# Mutating a minibinder against a DUF2958 protein

The target was a DUF2958 domain-containing protein from Streptomycetaceae, possibly a single domain of a longer chain.

Target sequence: MTELHSANVEPASWAWGAMPEQNRHVRGHEFYPPFADLEKIPALYATDGQSFEEKTLHIHYFTGGSDWYIAEVDPASGLAFGWARVNYPEGEWGYIHLVELEELYLTPAPRPGALSLPILVERDLDFTPTRAADIPAMAS

Its binding site combined strand residues, including F62 and D67, with a long loop carrying the hydrophobic L115 and L117 and the acidic E122 and D124.

The starting minibinder had 84 residues: MVKIDDNKLIIIFEKDGEKIEKTYPRPESGEEIFKELASVFKEFYGVEIDEEYKPYYVGDDKSASESSLKSLKRLAERLERLVN

The predicted pose of the binder on its target:
């Protein structure tokens, strides 16, 4: 195992590797969880011995009718494993690139007399680690 | 601010000491919640909200409604900041 040397590394930045965060100001909160929450999330493949229903989800991201629940993460690359449904009632387990979610930035076409804001993926700040069996979206 | 429970939807906006509060029976979908939110927002602020914020998800899955609600609560917060 290679030990990281931190002579010039800011604590928050190396906890998530070199993960870009472009939209923090517009989003109004940090997209990536703080280190205290990150250290509790299993590494990729670490939950292979658990059934899907017994896996714990540690992060919930959402936008509109889309949801991403994260079970495992590699903070060096931003690759995660979890359950997602994207504008569709059925979801599936699979790999999720967190940088792609953070970068999502859609601007609706302007309409006369209508107020418009960019659409972003939000981190659910009220979410706490929850077993898949106990998450309503995943029970169907 | 948007509050919802099993029975009702409450929508509240406040600016410069003035307040609007509307209560509705719980709507069955995120699309209906968006409609009421947009209506109350227009009544209070005089500005329409772009329909692109209406949740795309159209099923009757209660879990999908909860995710749509979180997005609509965030939308209401962001809109209120923009107009205040």
């Amino acid at each position: 195992m290679t030990e990281l040397h931190s002579a010039n590394v800011e604590p928050a930045s190396w906890a998530w590797g070199a993960m870009p965060e472009q939209n923090r100001h517009v989003r109004g909160h940090e997209f990536y969880p703080p280190f205290a929450d990150l250290e509790k999330i299993p590494a990729l493949y670490a939950t292979d011995g658990q059934s899907f229903e017994e896996k714990t989800l540690h992060i919930h991201y959402f936008t509109g009718g889309s949801d991403w629940y994260i079970a495992e993460v590699d903070p060096a690359s931003g690759l995660a494993f979890g359950w997602a449904r994207v504008n569709y009632p059925e979801g599936e387990w699979g790999y999720i690139h967190l940088v792609e979610l953070e970068e999502l930035y859609l601007t609706p076409a302007p309409r006369p007399g209508a107020l418009s804001l960019p659409i972003l993926v939000e981190r659910d700040l009220d979410f706490t680690p929850t077993r898949a069996a106990d998450i309503p979206a995943m029970a169907s | 601010m948007v509050k919802i429970d099993d029975n009702k939807l409450i929508i509240i906006f406040e600016k410069d000491g003035e307040k609007i509060e509307k209560t509705y029976p719980r709507p069955e979908s995120g699309e209906e919640i968006f409609k009421e939110l947009a209506s109350v927002f227009k009544e209070f602020y005089g500005v329409e909200i772009d329909e692109e914020y209406k949740p795309y998800y159209v099923g009757d899955d209660k879990s999908a409604s909860e995710s749509s609600l979180k997005s609509l609560k965030r939308l209401a917060e962001r809109l209120e900041r923009l107009v205040n």

Each trial made one mutation in the parent sequence, meaning the best design up to that point. All structures and outcomes here are a model's predictions, plausible but untested by experiment.

## Trial 1: E to D at position 48

Changing E to D at position 48 left predicted binding about the same, so it was not kept. This binder loop residue touched target A114 and formed a backbone hydrogen bond with target L115. Aspartate preserved both and added a backbone bond to target G113. Side-chain length probably mattered little because the bonding ran through the main chain.

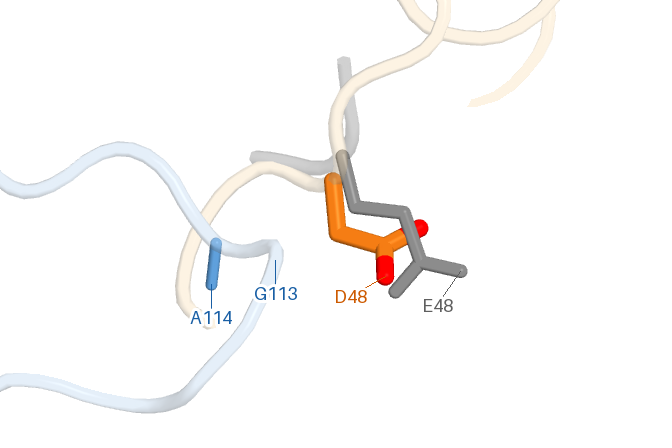
E to D at position 48 near target G113 and A114, with the old side chain gray, the new one orange and target residues blue. The close-ups each come from a single predicted structure, whose polar contacts are dashed; the description keeps to bonds found in a majority of the models.

## Trial 2: S to R at position 67

The S to R mutation at position 67, in the binder's third helix, underperformed in silico. Serine had hydrogen-bonded to target D67. Arginine lost that bond and lay against target R85 and A137, bringing like charges together. Both the missing bond and repulsion from target R85 may have contributed.

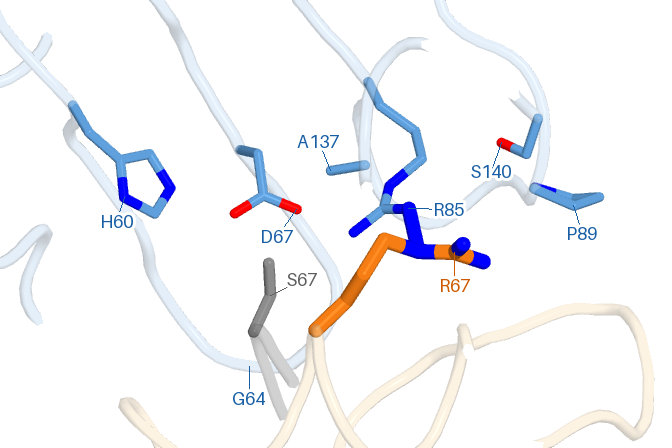
S to R at position 67, with target residues including D67, R85 and A137.

## Trial 3: L to Q at position 79

Replacing L with Q at position 79 made little difference to expected affinity. From the third helix, leucine had rested against target L115 and L117, which glutamine only grazed. Binder L82 also lost contact with target L115, while binder P55 and Y56 gained contacts with target G64 and Y88, respectively. A neutral polar residue seemed tolerable, but leucine stayed.

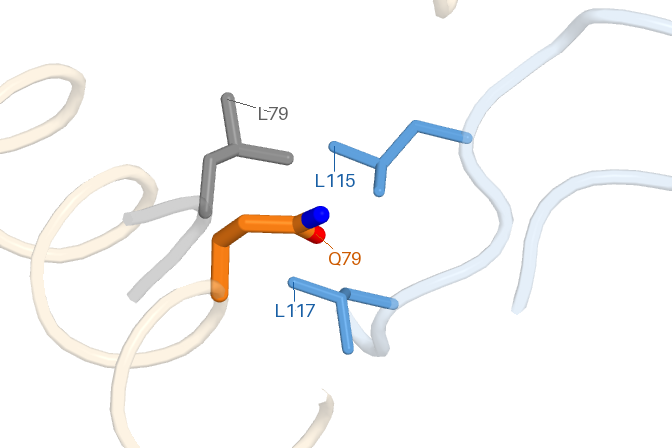
L to Q at position 79 beside target L115 and L117.

## Trial 4: E to K at position 66

With E changed to K at position 66, the design performed on a par with the parent sequence in silico. Neither residue made lasting contact with the target from this third-helix position, which probably explains why reversing the charge did so little. Binder R81 gained a hydrogen bond to the backbone of target V26, without evident benefit.

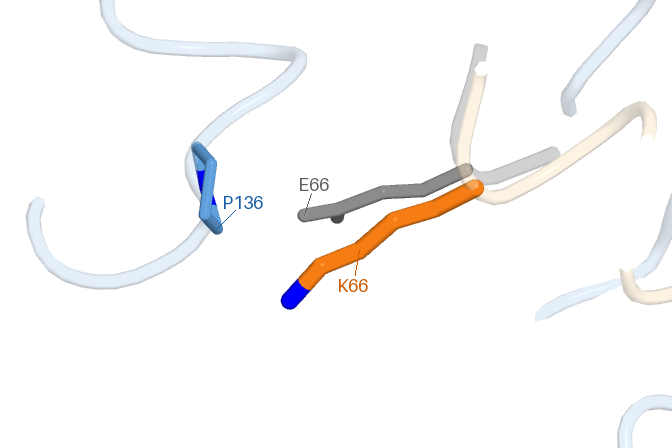
E to K at position 66, shown with target P136.

## Trial 5: E to M at position 52

Predicted affinity was essentially unchanged by E to M at position 52, in the second helix. Glutamate had no stable partner on the target, whereas methionine reached target P108 and I119. Meanwhile, binder Y53 lost contact with target S116. Added hydrophobic contact did not guarantee an advantage, and the starting design remained the parent sequence.

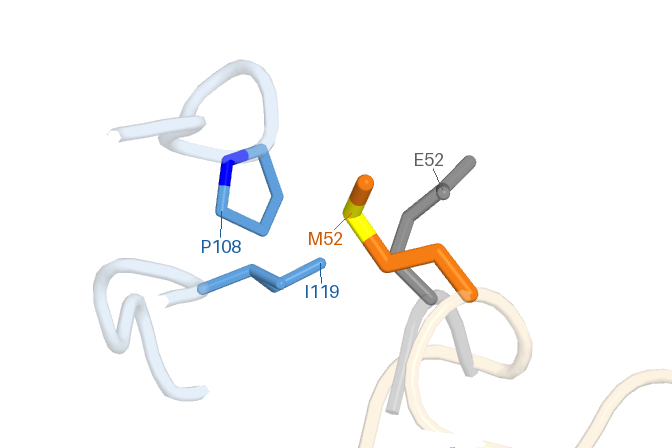
E to M at position 52 near target P108 and I119.

## Trial 6: Y to L at position 53

The Y to L mutation at position 53 outperformed the parent sequence in silico and was carried forward. In the second helix, tyrosine had touched target P108, S116 and L117 and hydrogen-bonded to the L117 backbone. Leucine instead settled against target L117 and I119.

Nearby, binder D50 gained a hydrogen bond to target S116, and binder E52 formed a salt bridge with target R111. The smaller, nonpolar side chain may have suited the aliphatic patch while letting its neighbors engage the loop.

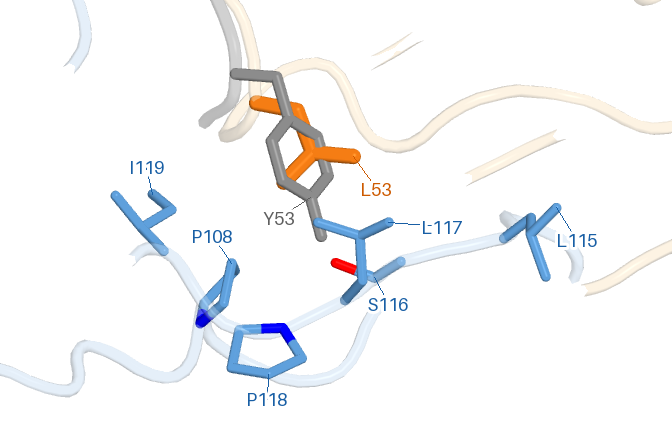
Y to L at position 53, with target residues including P108, S116, L117 and I119.

## Trial 7: P to D at position 55

Mutating P to D at position 55 was predicted to leave binding much as it was, and proline was retained. It had contacted target G64 from the second helix, whereas aspartate found no steady partner. Binder Y56 traded target N87 for L106 and P108, so gains and losses may have balanced.

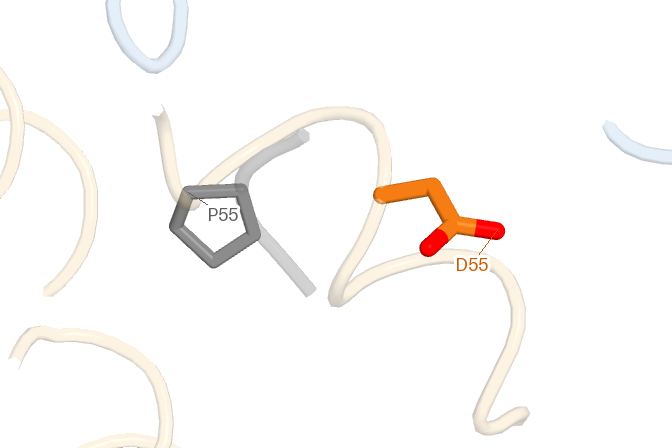
P to D at position 55, with the old binder laid onto the new pose and no target residue close enough to draw.

## Trial 8: L to D at position 79

The L to D mutation at position 79 was expected to reduce affinity sharply. Leucine's contacts with target L115 and L117 disappeared, and the binder shifted on the target. Since glutamine had been tolerated here, albeit in the earlier parent sequence, reduced packing alone seemed an insufficient explanation. Charge was the likelier cause, because a carboxylate is costly to shield from water beside leucines.

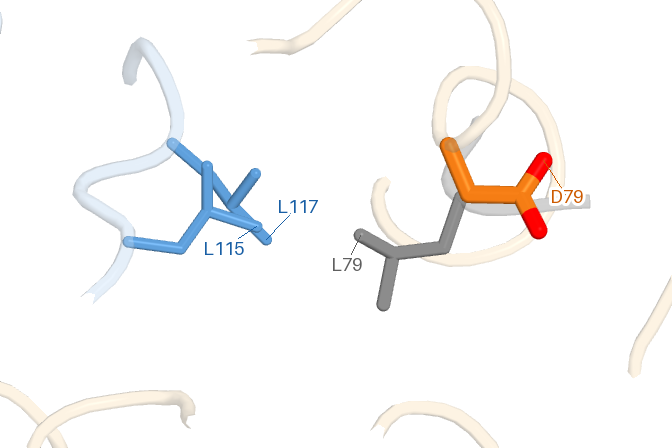
L to D at position 79, shown with target L115 and L117.

## Trial 9: Y to E at position 56

Exchanging Y for E at position 56 had no appreciable effect on modelled affinity, so tyrosine stayed. This second-helix residue had leaned against target N87, while glutamate formed a backbone hydrogen bond with target G65 instead. In this parent sequence, the ring's contact appeared replaceable.

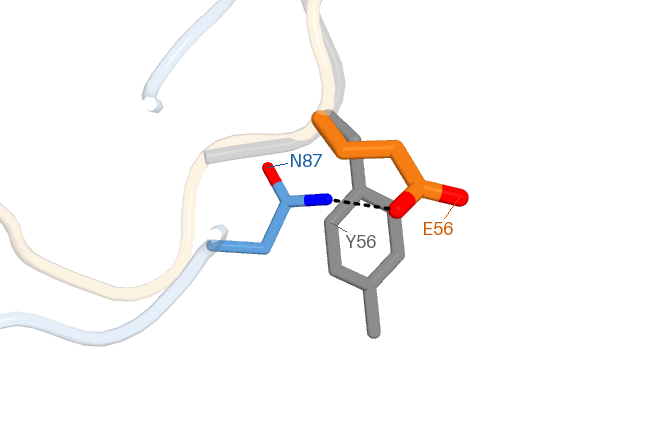
Y to E at position 56 near target N87.

## Trial 10: Y to F at position 57

With Y changed to F at position 57, the design was predicted to bind better and became the parent sequence, retaining L53. Tyrosine had made no consistent target contact from the second helix, but phenylalanine nestled against target L117 and I119. Removing the hydroxyl probably made it easier for the ring to occupy this nonpolar patch.

The neighboring binder Y56 also gained contact with target L106 and a backbone hydrogen bond with target G64, although binder D50 lost its hydrogen bond to target S116.

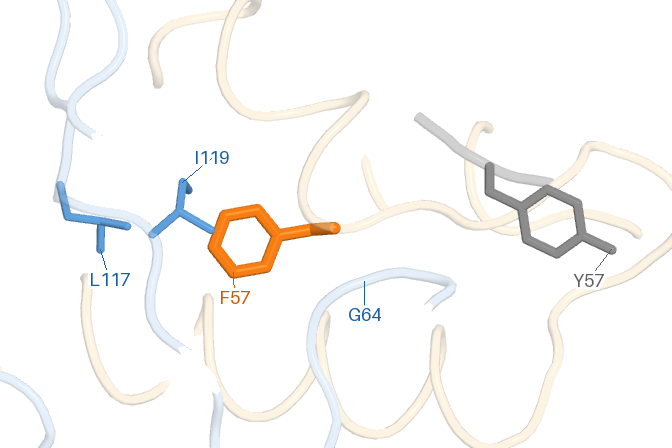
Y to F at position 57 near target G64, L117 and I119, with the old binder laid onto the new pose.

## Trial 11: L to H at position 53

The L to H mutation at position 53 underperformed by a wide margin in silico. Histidine kept leucine's contact with target L117 and added a hydrogen bond to its backbone, but binder D50 lost contact with target R111 and A114, and binder Y56 lost its bond to target G64. Both tyrosine and histidine had bonded to target L117 yet fared worse than leucine, suggesting that nonpolar fit mattered more here.

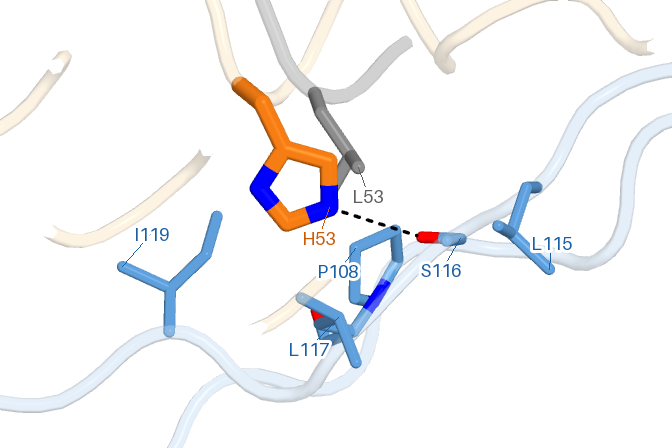
L to H at position 53, with target residues including S116, L117 and I119.

## Trial 12: S to I at position 67

Predicted binding worsened on changing S to I at position 67. Isoleucine touched target D67 but had no hydroxyl to replace serine's hydrogen bond, and binder Y56 lost its contacts with target G64 and L106. Together with the arginine result, this pointed to a preference for a small hydrogen-bond donor facing the target's aspartate.

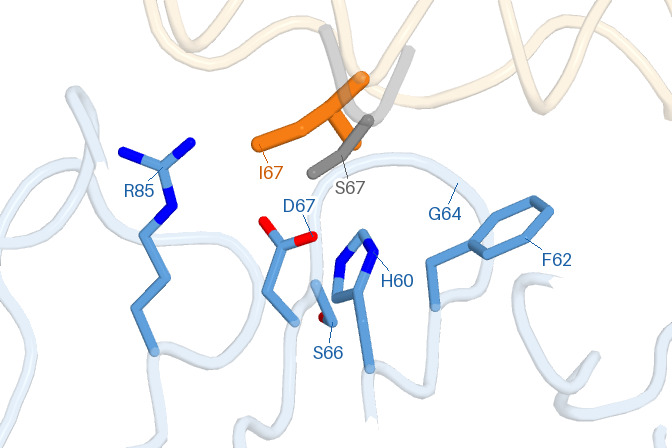
S to I at position 67, with target residues including F62, D67 and R85.

## Trial 13: F to M at position 41

Replacing F with M at position 41 was expected to reduce affinity. Phenylalanine had reached from the first helix to target L115, a contact methionine did not sustain. Binder L79 also lost touch with that leucine, although binder I49 gained contact with it. The rigid ring may have supported this hydrophobic cluster better than a flexible chain could.

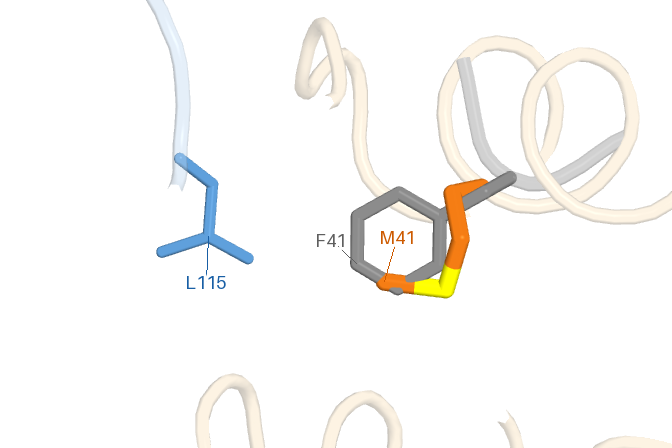
F to M at position 41, shown with target L115.

## Trial 14: S to Q at position 65

The design carrying S to Q at position 65 was predicted to bind worse. Neither residue held a contact with the target from this binder loop, so direct interactions did not explain the result. Binder Y56 lost its contacts with target G64 and L106, leaving an indirect effect possible.

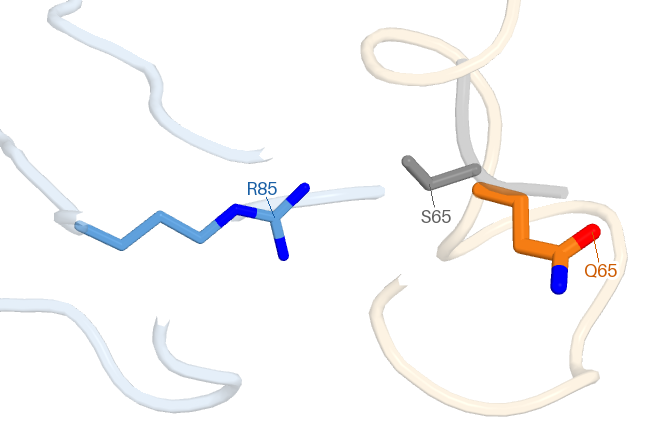
S to Q at position 65, shown with target R85.

## Trial 15: S to Q at position 71

Changing S to Q at position 71, in the third helix, lowered expected affinity. Like serine, glutamine touched target F62 and hydrogen-bonded to the backbone of target G64, and it added packing against target T63 and G64. However, binder R74 lost contact with target F62, as did binder Y56 with target L106. The extra packing apparently did not compensate, though the cause was uncertain.

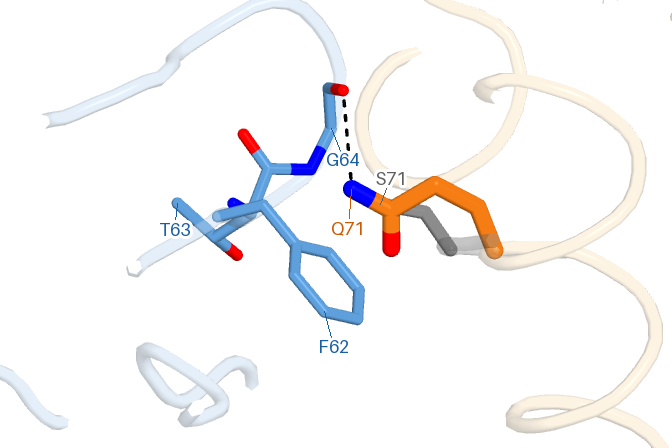
S to Q at position 71 beside target F62, T63 and G64.

## Trial 16: Y to I at position 56

The Y to I mutation at position 56 underperformed in silico. In this parent sequence, tyrosine lay against target L106, P108 and I119. Isoleucine touched target N87 instead, and its backbone hydrogen bond moved from target G64 to G65. Binder F57 also came away from target L117 and I119.

Glutamate had been tolerated here before F57 was introduced, so the tyrosine may have become more valuable once the two rings packed on the same loop.

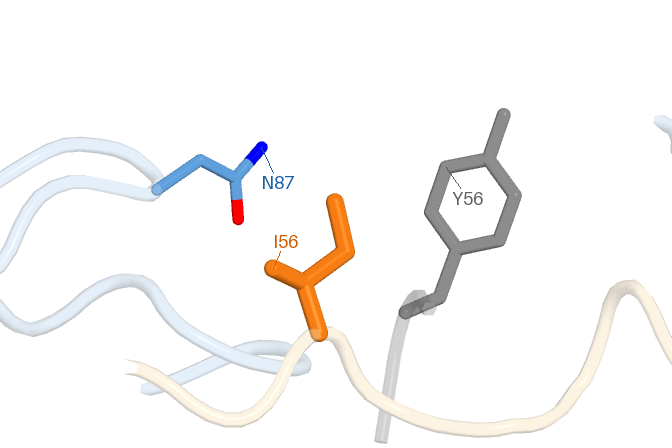
Y to I at position 56 near target N87, with the old binder laid onto the new pose.

## Trial 17: S to R at position 71

The S to R mutation at position 71 roughly matched the parent sequence in predicted binding and was not adopted. Arginine preserved serine's contacts, adding a hydrogen bond to the backbone of target S66 and a salt bridge with target D67. Binder S67 lost its own bond to that aspartate, and binder Y56 and R74 lost the same contacts as with glutamine. The new polar interactions may have supplied compensation that glutamine lacked.

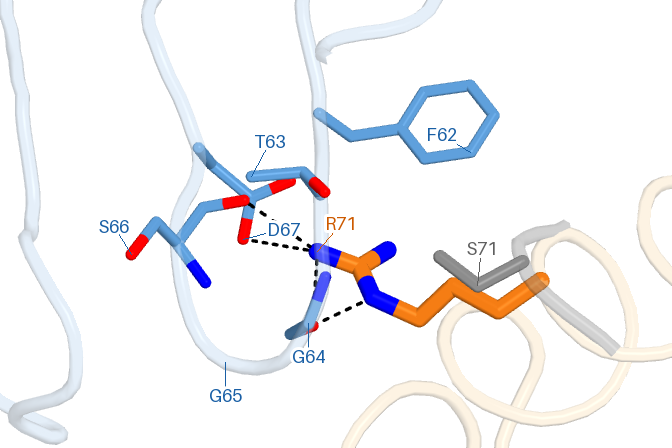
S to R at position 71, with target residues including F62, G64, S66 and D67.

## Trial 18: L to K at position 75

With L changed to K at position 75, the design was predicted to bind far worse. Leucine had contacted target L117 from the third helix. Lysine kept that contact, reached target I119 and hydrogen-bonded to target T63, but binder F57 lost its hold on target L117 and I119. Introducing a charge probably disrupted the hydrophobic cluster at a cost the hydrogen bond could not repay.

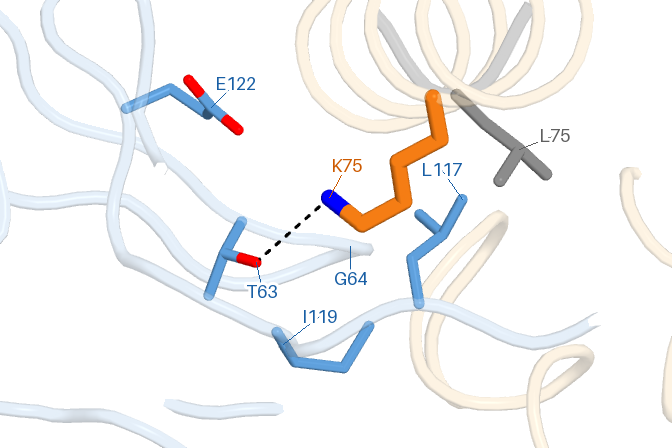
L to K at position 75, with target residues including T63, L117 and I119.

## The final design

The best design carried two mutations, Y to L at position 53 and Y to F at position 57, and was predicted to bind far better than the starting minibinder.

Final sequence: MVKIDDNKLIIIFEKDGEKIEKTYPRPESGEEIFKELASVFKEFYGVEIDEELKPYFVGDDKSASESSLKSLKRLAERLERLVN

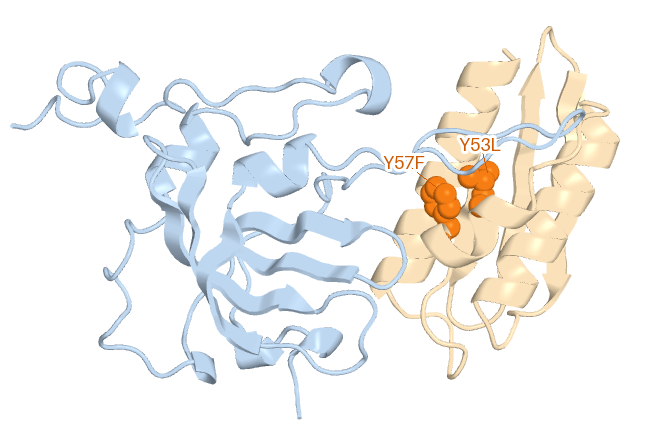
The final complex, with the target pale blue, the binder pale orange and the mutated side chains L53 and F57 as orange spheres.

## What this target wants from a binder

The predictions favored a nonpolar surface against target L115, L117 and I119. Binder F41, V47, L79 and L82 gathered around the first of these, while binder L53, F57 and L75 met the second. Leucine was preferred at positions 53 and 75, and phenylalanine at 41 and 57. With F57 present, tyrosine at 56 extended the packing to target L106 and P108.

Polar contacts completed the modelled interface. Binder E48 and D50 formed backbone hydrogen bonds with target L115. Serine suited position 67, opposite target D67, and position 71, where arginine was also tolerated. Binder K70 paired with target D124, and binder R74 and R78 with target E122, suggesting a role for positive charge at these unmutated positions.

The predictions most strongly disfavored aspartate at 79, lysine at 75 and histidine at 53, all charged or polar groups at the hydrophobic patch. They also argued against bulky residues at 67, glutamine at 65 or 71, methionine at 41 and isoleucine at 56. Overall, they favored preserving the hydrophobic cluster over adding hydrogen bonds within it.